Fitting a nanobody to a Xenorhabdus carrier domain

This site posed the problem of covering exposed hydrophobic side chains that lie right beside serines and an asparagine. Burying a nonpolar surface is generally favorable, but polar groups buried along with it need new partners to replace water. The target was a carrier domain-containing protein from Xenorhabdus, possibly just one domain of it. Nothing was measured: the structures and outcomes all came from computer prediction.

Target: MENNIQAKILTIWEEVIGSSNVEPSALFLEQGANSLHLIKLASLVSKAFNIHVSSVDVFTAGNVQKLVEQLTNKHTQ

Starting nanobody: QVQLQESGGGLVQPGGSLRLSCAASGDLSSVLSVGWYRQAPGHQRELVAVKIGDGDIKYTESVKGRFTISRDNARKMVYLQMNSLKPEDTAVYYCNAILAVKYPGVEYLQFYWGQGTQVTVSS

Predicted structure:
């Protein structure tokens, strides 16, 4: 379950940031993320999982792995 | 509006130390993180260190164990202590603050930057 969610979010992030083979534990900021990248990730994740995720939530998670952990703990469906 | 001004850069020999300072002004009540980035000639600006909230500190791998970020909220200062400096640390260093901006139904991030301070480590 969590690995499937991680794969989906990672694919979304790779499209947003324009990179491939991103490590789930790599900080968004280390990858050159700006505010637009983080807003876009939040919007796409919200739509993909039919939940509310803000860009502040994405930023405070810090990387894909932490975002997945937070979403899995908060919105276990 | 937030303004950031760096100081403390300069020329230093390999193995030396510098302490960078960043004076912040304006409304800091919604600050999510403070950090330092650097940009060397011919490279993109890269993250060096970030302090998120009241506890999480992250460093880029190349500076771990050598650099320390700290914050003095009372004085509105952010610091970067740089030890064991190497020629590859040569860059313009930028202070950064990231704030949450919240209106009814809208929440987004705002990035603020200083003007930069040059650090040169002679080889």
């Amino acid at each position: 379950m969590e690995n499937n969610i991680q794969a989906k979010i990672l694919t979304i992030w790779e499209e947003v940031i324009g990179s491939s083979n991103v490590e789930p534990s790599a900080l968004f900021l280390e990858q050159g993320a700006n505010s637009l990248h983080l807003i876009k990730l939040a919007s796409l994740v919200s739509k993909a999982f039919n939940i509310h995720v803000s860009s502040v939530d994405v930023f405070t998670a810090g990387n894909v792995q932490k975002l997945v952990e937070q979403l899995t703990n908060k919105h276990t469906q | 509006q937030v303004q950031l001004q760096e100081s403390g850069g300069g020329l230093v020999q390999p193995g030396g130390s510098l302490r960078l300072s960043c004076a912040a002004s304006g409304d800091l009540s919604s600050v999510l993180s403070v950090g330092w980035y650097r940009q060397a000639p011919g490279h993109q600006r890269e993250l060096v260190a970030v302090k998120i909230g009241d506890g999480d500190i992250k460093y880029t791998e190349s500076v771990k164990g050598r650099f320390t970020i700290s914050r003095d909220n009372a004085r509105k200062m952010v610091y970067l202590q740089m030890n064991s400096l190497k020629p590859e640390d040569t860059a313009v260093y930028y202070c950064n603050a990231i704030l949450a901006v919240k209106y009814p139904g809208v929440e987004y991030l705002q990035f603020y930057w200083g003007q930069g301070t040059q650090v040169t480590v002679s080889s």

Numbering runs sequentially along each chain rather than following an antibody scheme. Each trial was compared with the working design, the best one up to that point.

In the first trial, the Phe111Asn variant was predicted to bind far less tightly than the starting nanobody. Phe111, in the binder's CDR3, had rested against target Leu29, Asn34 and Ser35. With asparagine the model found no reliable binding arrangement, so I can only infer that a small amide was a poor substitute for the broad nonpolar ring.

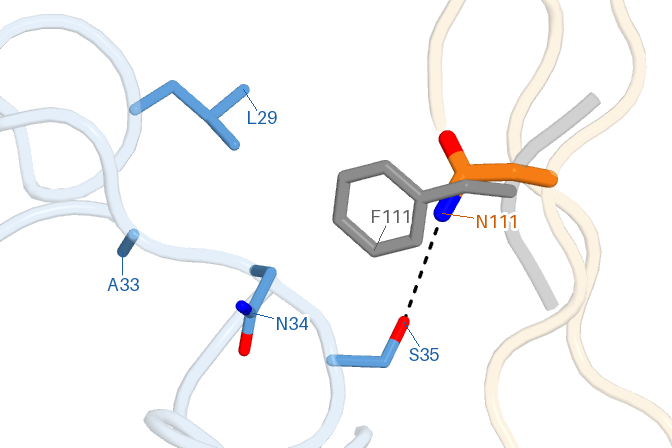
Phe111Asn near target Leu29, Ala33, Asn34 and Ser35, with the old side chain gray, the new one orange and target residues blue. The close-ups each come from a single predicted structure, whose polar contacts are dashed; the description keeps to bonds found in a majority of the models.

Giving the binder Ser33Asn in CDR1 brought a predicted loss of binding. Serine had sat against target Phe59, whereas asparagine only grazed it, and binder Ile98 lost touch with target Leu29. The larger side chain probably fitted less well beside the ring.

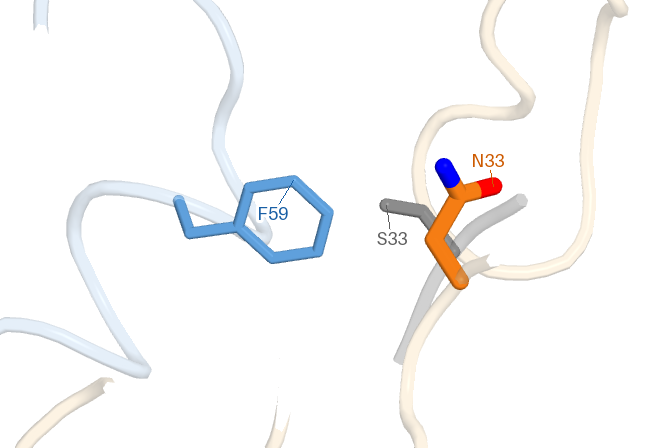
Ser33Asn beside target Phe59.

As for Ile98Val in CDR3, computed binding improved, and this became the working design. Isoleucine had reached target Leu29 and Phe59, while valine, one carbon smaller, kept only Phe59. A lost contact does not explain a gain, though the smaller residue may have let its neighbors settle better.

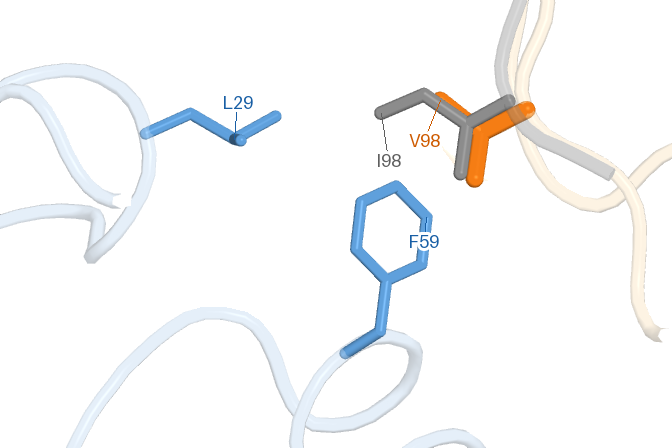
Ile98Val with target Leu29 and Phe59.

The Glu107Lys variant, also in CDR3, was predicted to bind less tightly. Lysine still leaned on target Val56 but lacked glutamate's hydrogen bond to target Ser54, and binder Leu32 came away from Val56. Those losses or the reversed charge could have been responsible.

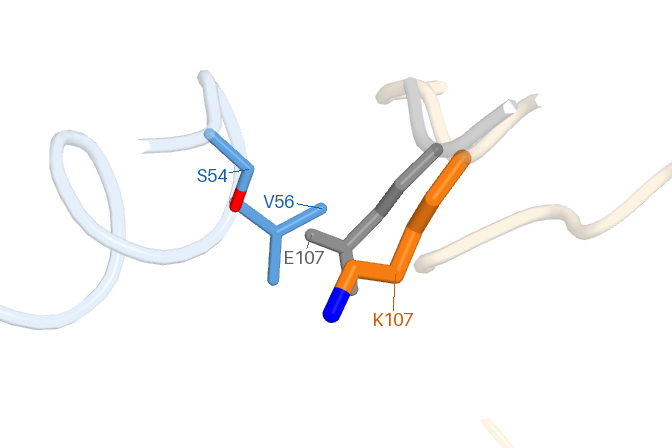
Glu107Lys near target Ser54 and Val56.

Introducing Glu107Asn and Leu109Ala together left modelled binding about the same, so neither was adopted. Asn107 kept target Val56 but not the Ser54 bond. In CDR3, Leu109 had covered target Leu38, Ser55, Val56 and Phe59. Alanine retained Val56 and Phe59 and made backbone hydrogen bonds to target Ser35 and Ser55.

Elsewhere, binder Val50 reached target Leu29, binder Tyr108 reached target Ile39, and binder Phe111 formed a backbone bond to Ser35, while binder Leu47 left target Glu30. Gains and losses may have cancelled.

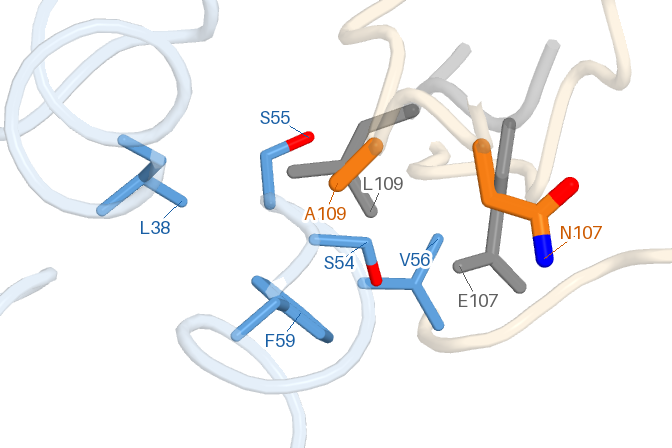
Glu107Asn and Leu109Ala with target Leu38, Ser54, Ser55, Val56 and Phe59.

With Val106Glu and Leu109Ala, predicted binding improved, and both were carried forward. Binder Val106 in CDR3 had had no lasting contact, but glutamate hydrogen-bonded to target His52. Ala109 touched target Phe59 and again made a backbone bond to target Ser55. Binder Tyr108 met target Ile39, and binder Phe111 gained target Leu38 and Phe59.

Removing leucine's bulk plausibly let the loop lie closer, but neither mutation was tested alone, so the credit cannot be divided. Binder Glu107 also lost its bond to target Ser54, which suggests that bond was dispensable.

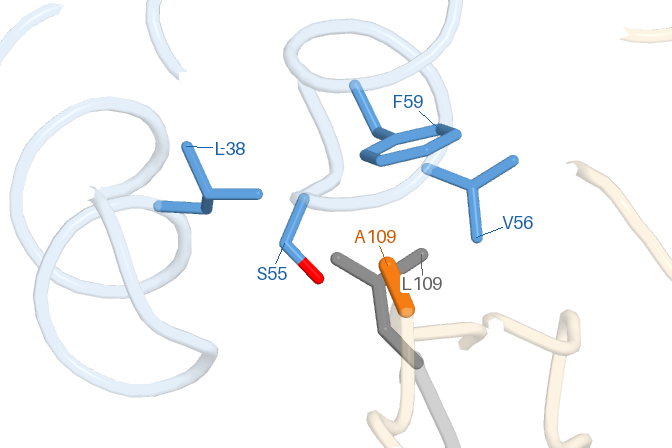
Leu109Ala with target Leu38, Ser55, Val56 and Phe59.

The Ser33Leu variant was predicted to bind far less tightly. Serine's contact with target Phe59 gave way to a complex that could not be placed with confidence. Leucine normally suits an aromatic neighbor, but since asparagine also did poorly here, limited room seems the likelier issue than polarity.

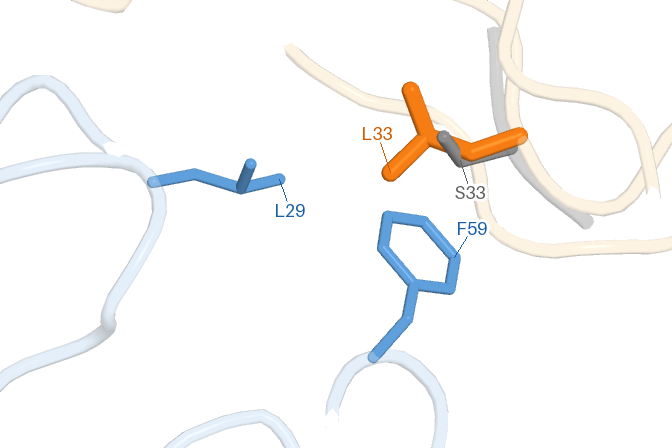
Ser33Leu near target Leu29 and Phe59.

Combining Leu32Ile and Ser33Lys in CDR1 produced a large predicted loss of binding. Leu32 had lain against target Val56 and Phe59, and Ser33 against Phe59, but the variant had no dependable pose. A long, charged lysine fits the crowding explanation, although isoleucine's branching near the backbone could also have contributed.

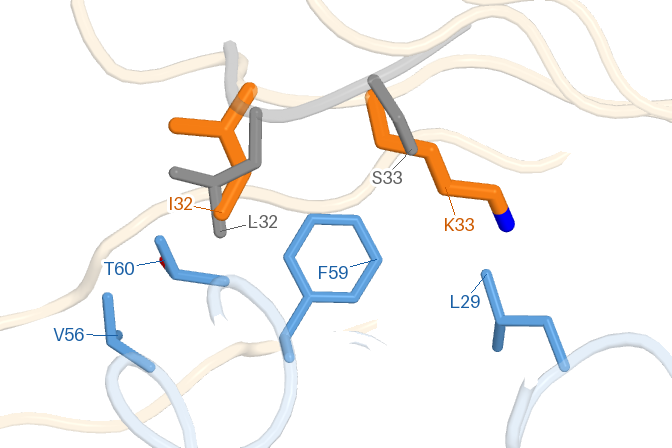
Leu32Ile and Ser33Lys near target Leu29, Val56, Phe59 and Thr60.

In the case of Phe111Met, computed binding suffered. The ring had spanned target Leu29, Asn34, Ser35, Leu38 and Phe59. Methionine kept only Asn34 and a backbone hydrogen bond to Ser35. Being hydrophobic was apparently not enough, as the flexible chain missed the nonpolar residues that the flat ring had covered.

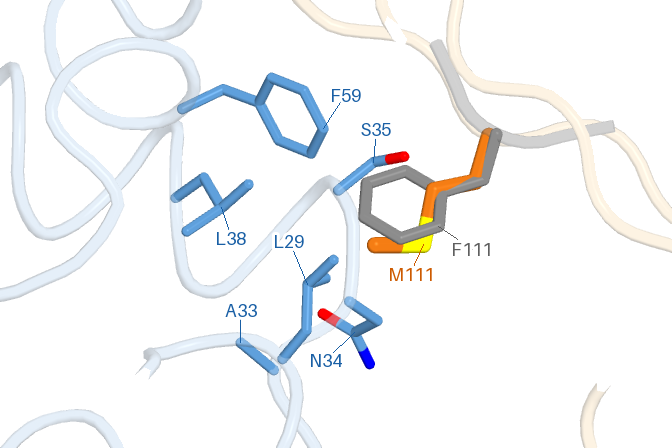
Phe111Met with target Leu29, Ala33, Asn34, Ser35, Leu38 and Phe59.

The variant carrying Val50Thr and Tyr59Leu in CDR2 was predicted to bind about as tightly as the working design and was not kept. Threonine gave up valine's faint contact with target Leu29, and leucine brushed target Glu30 just as tyrosine had. Such marginal contacts probably left little to lose.

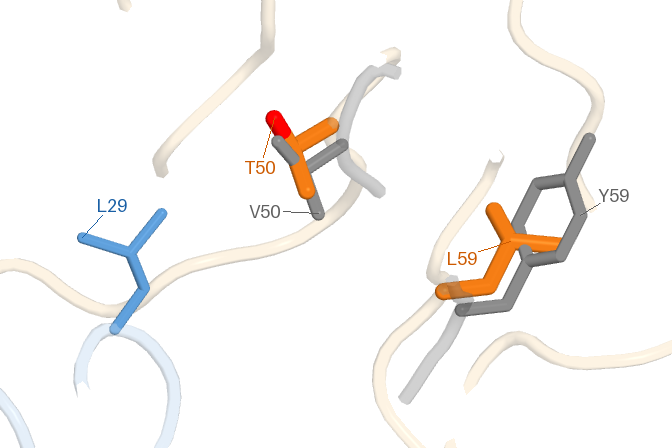
Val50Thr and Tyr59Leu, with target Leu29.

Adding Gln110Ile in CDR3 gave a predicted improvement in binding, and it joined the working design. Glutamine had made no steady contact, while isoleucine lightly touched target Ser35 and Ile39. Binder Val50 settled against target Leu29, and binder Phe111 lost target Phe59. A nonpolar group beside Ile39 may have helped, though such light contact is only a partial explanation.

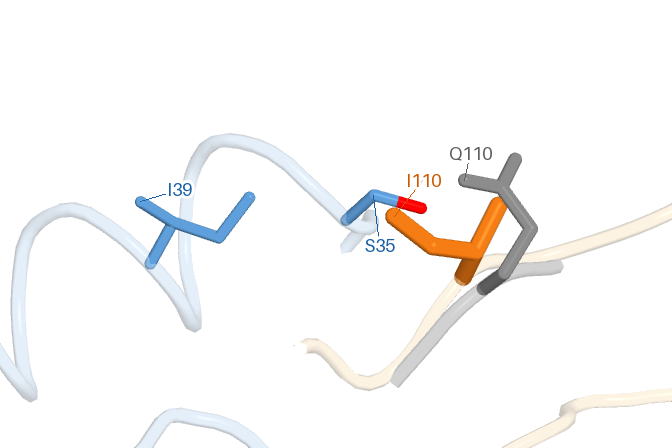
Gln110Ile beside target Ser35 and Ile39.

For Phe111His, modelled binding suffered badly. Histidine preserved the contacts with target Asn34 and Ser35, including the backbone hydrogen bond, but lost target Leu29 and Leu38. The smaller, more polar ring seemingly could not cover those leucines, which methionine had also failed to do.

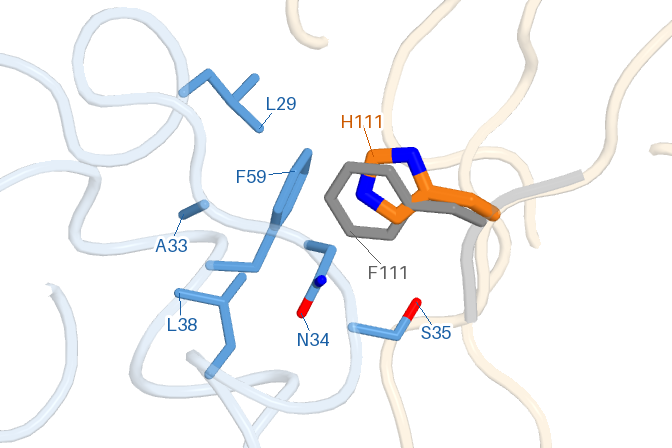
Phe111His with target Leu29, Ala33, Asn34, Ser35, Leu38 and Phe59.

The Phe111Tyr variant was predicted to bind far less tightly. Tyrosine kept phenylalanine's contacts with target Leu29, Asn34, Ser35 and Leu38 and added a hydrogen bond to the backbone of target Ala33, while framework Leu47 of the binder lost Leu29. These contacts hardly account for so large a drop. Perhaps the hydroxyl was costly to bury or displaced its neighbors, but in any case an extra hydrogen bond did not guarantee a gain.

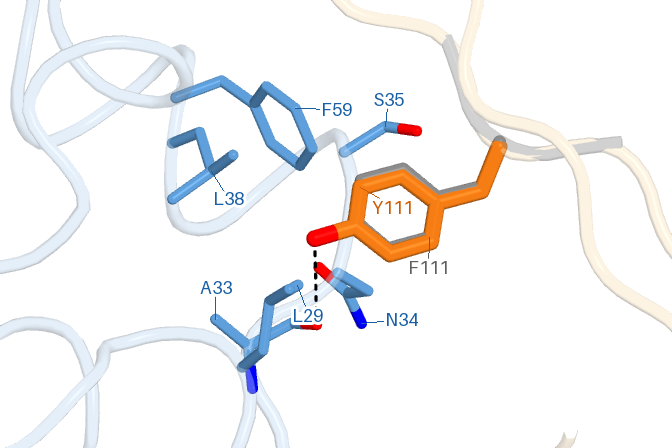
Phe111Tyr with target Leu29, Ala33, Asn34, Ser35, Leu38 and Phe59.

Making Tyr59Arg and Ala109Lys together led to a large predicted loss of binding. Binder Tyr59 had only skimmed target Glu30, whereas Ala109 had lain against target Val56 and Phe59 with a backbone bond to Ser55. No trustworthy pose emerged. I suspect the lysine, which put a charge at a close, hydrophobic contact, but the arginine cannot be ruled out.

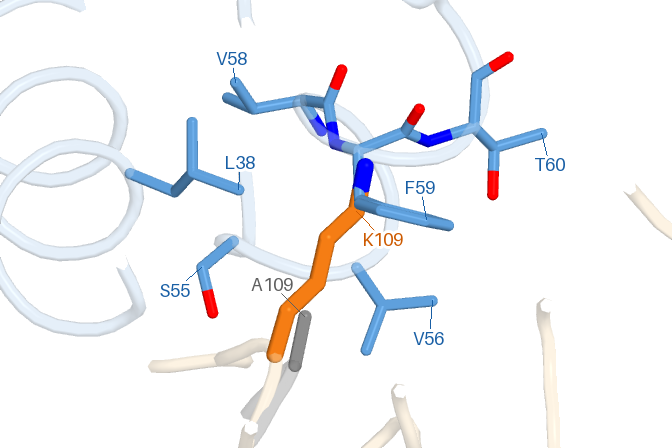
Ala109Lys laid onto the earlier design's pose, with target Leu38, Ser55, Val56, Val58, Phe59 and Thr60.

When it came to Tyr103Leu in CDR3, computed binding was essentially unaffected, and tyrosine stayed. Neither residue made steady contact with the target, so the ring probably contributed little to the interface.

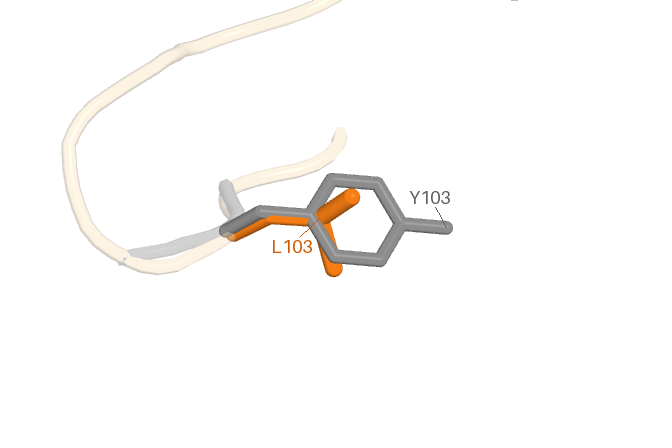
Tyr103Leu, with no target residue close enough to draw.

The Lys102Arg variant was predicted to bind about as tightly as the working design and was not adopted. This CDR3 swap preserved the positive charge, and neither side chain engaged the target consistently.

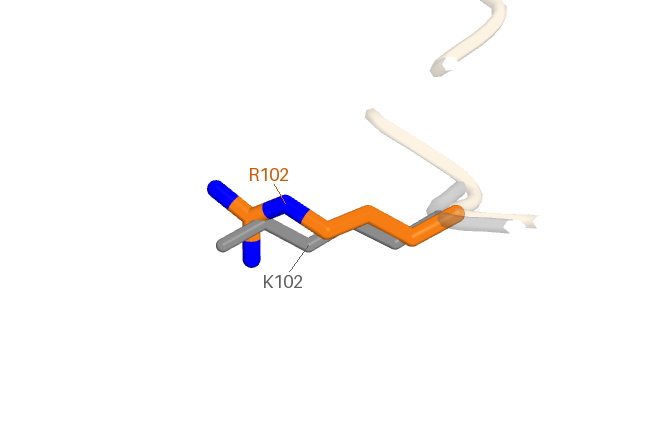
Lys102Arg, with no target residue near enough to show.

Putting Ile110Leu into the binder made no real difference to predicted binding, so isoleucine remained. Both isomers lightly touched target Ser35 and Ile39, suggesting that the exact branching mattered little at this loose contact.

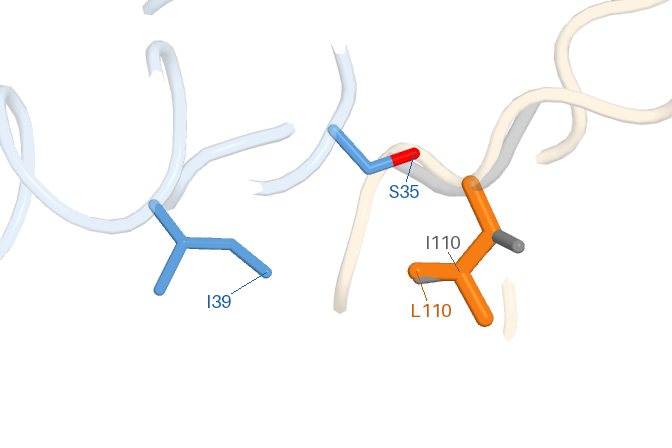
Ile110Leu beside target Ser35 and Ile39.

The best design overall carried Ile98Val, Val106Glu, Leu109Ala and Gln110Ile, all in CDR3. It had a confidently modelled interface and was predicted to bind far better than the starting nanobody.

Final nanobody: QVQLQESGGGLVQPGGSLRLSCAASGDLSSVLSVGWYRQAPGHQRELVAVKIGDGDIKYTESVKGRFTISRDNARKMVYLQMNSLKPEDTAVYYCNAVLAVKYPGEEYAIFYWGQGTQVTVSS

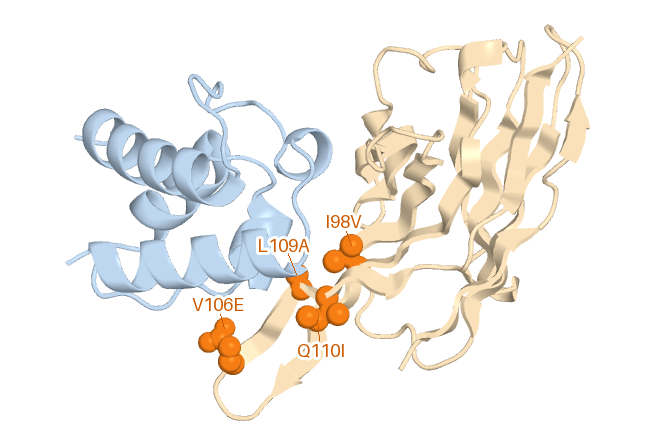
The final complex, with the target pale blue, the binder pale orange and the side chains that differ from the start as orange spheres.

For this target, the predictions favored close nonpolar packing supported by backbone hydrogen bonds. Binder Phe111 covered target Leu29, Asn34, Ser35 and Leu38, with a backbone bond to Ser35. Binder Leu32, Ser33, Val98 and Ala109 gathered around target Phe59, with Ala109 also bonding to Ser55. Binder Leu32, Ala100, Glu107 and Ala109 met target Val56. Binder Leu47 and Val50 added cover on target Leu29, Lys58 on Leu27, and Tyr108 on Ile39.

The preferred binder side chains were phenylalanine at 111, serine at 33, valine over isoleucine at 98, and an aliphatic residue at 110. Alanine at 109 was favored together with glutamate at 106, although the bond to target His52 was not among the final contacts. Positions 102 and 103 tolerated the swaps tried. The predictions argued against replacing Phe111, even with tyrosine, against enlarging Ser33, and against lysine at 107 and, less certainly, at 109.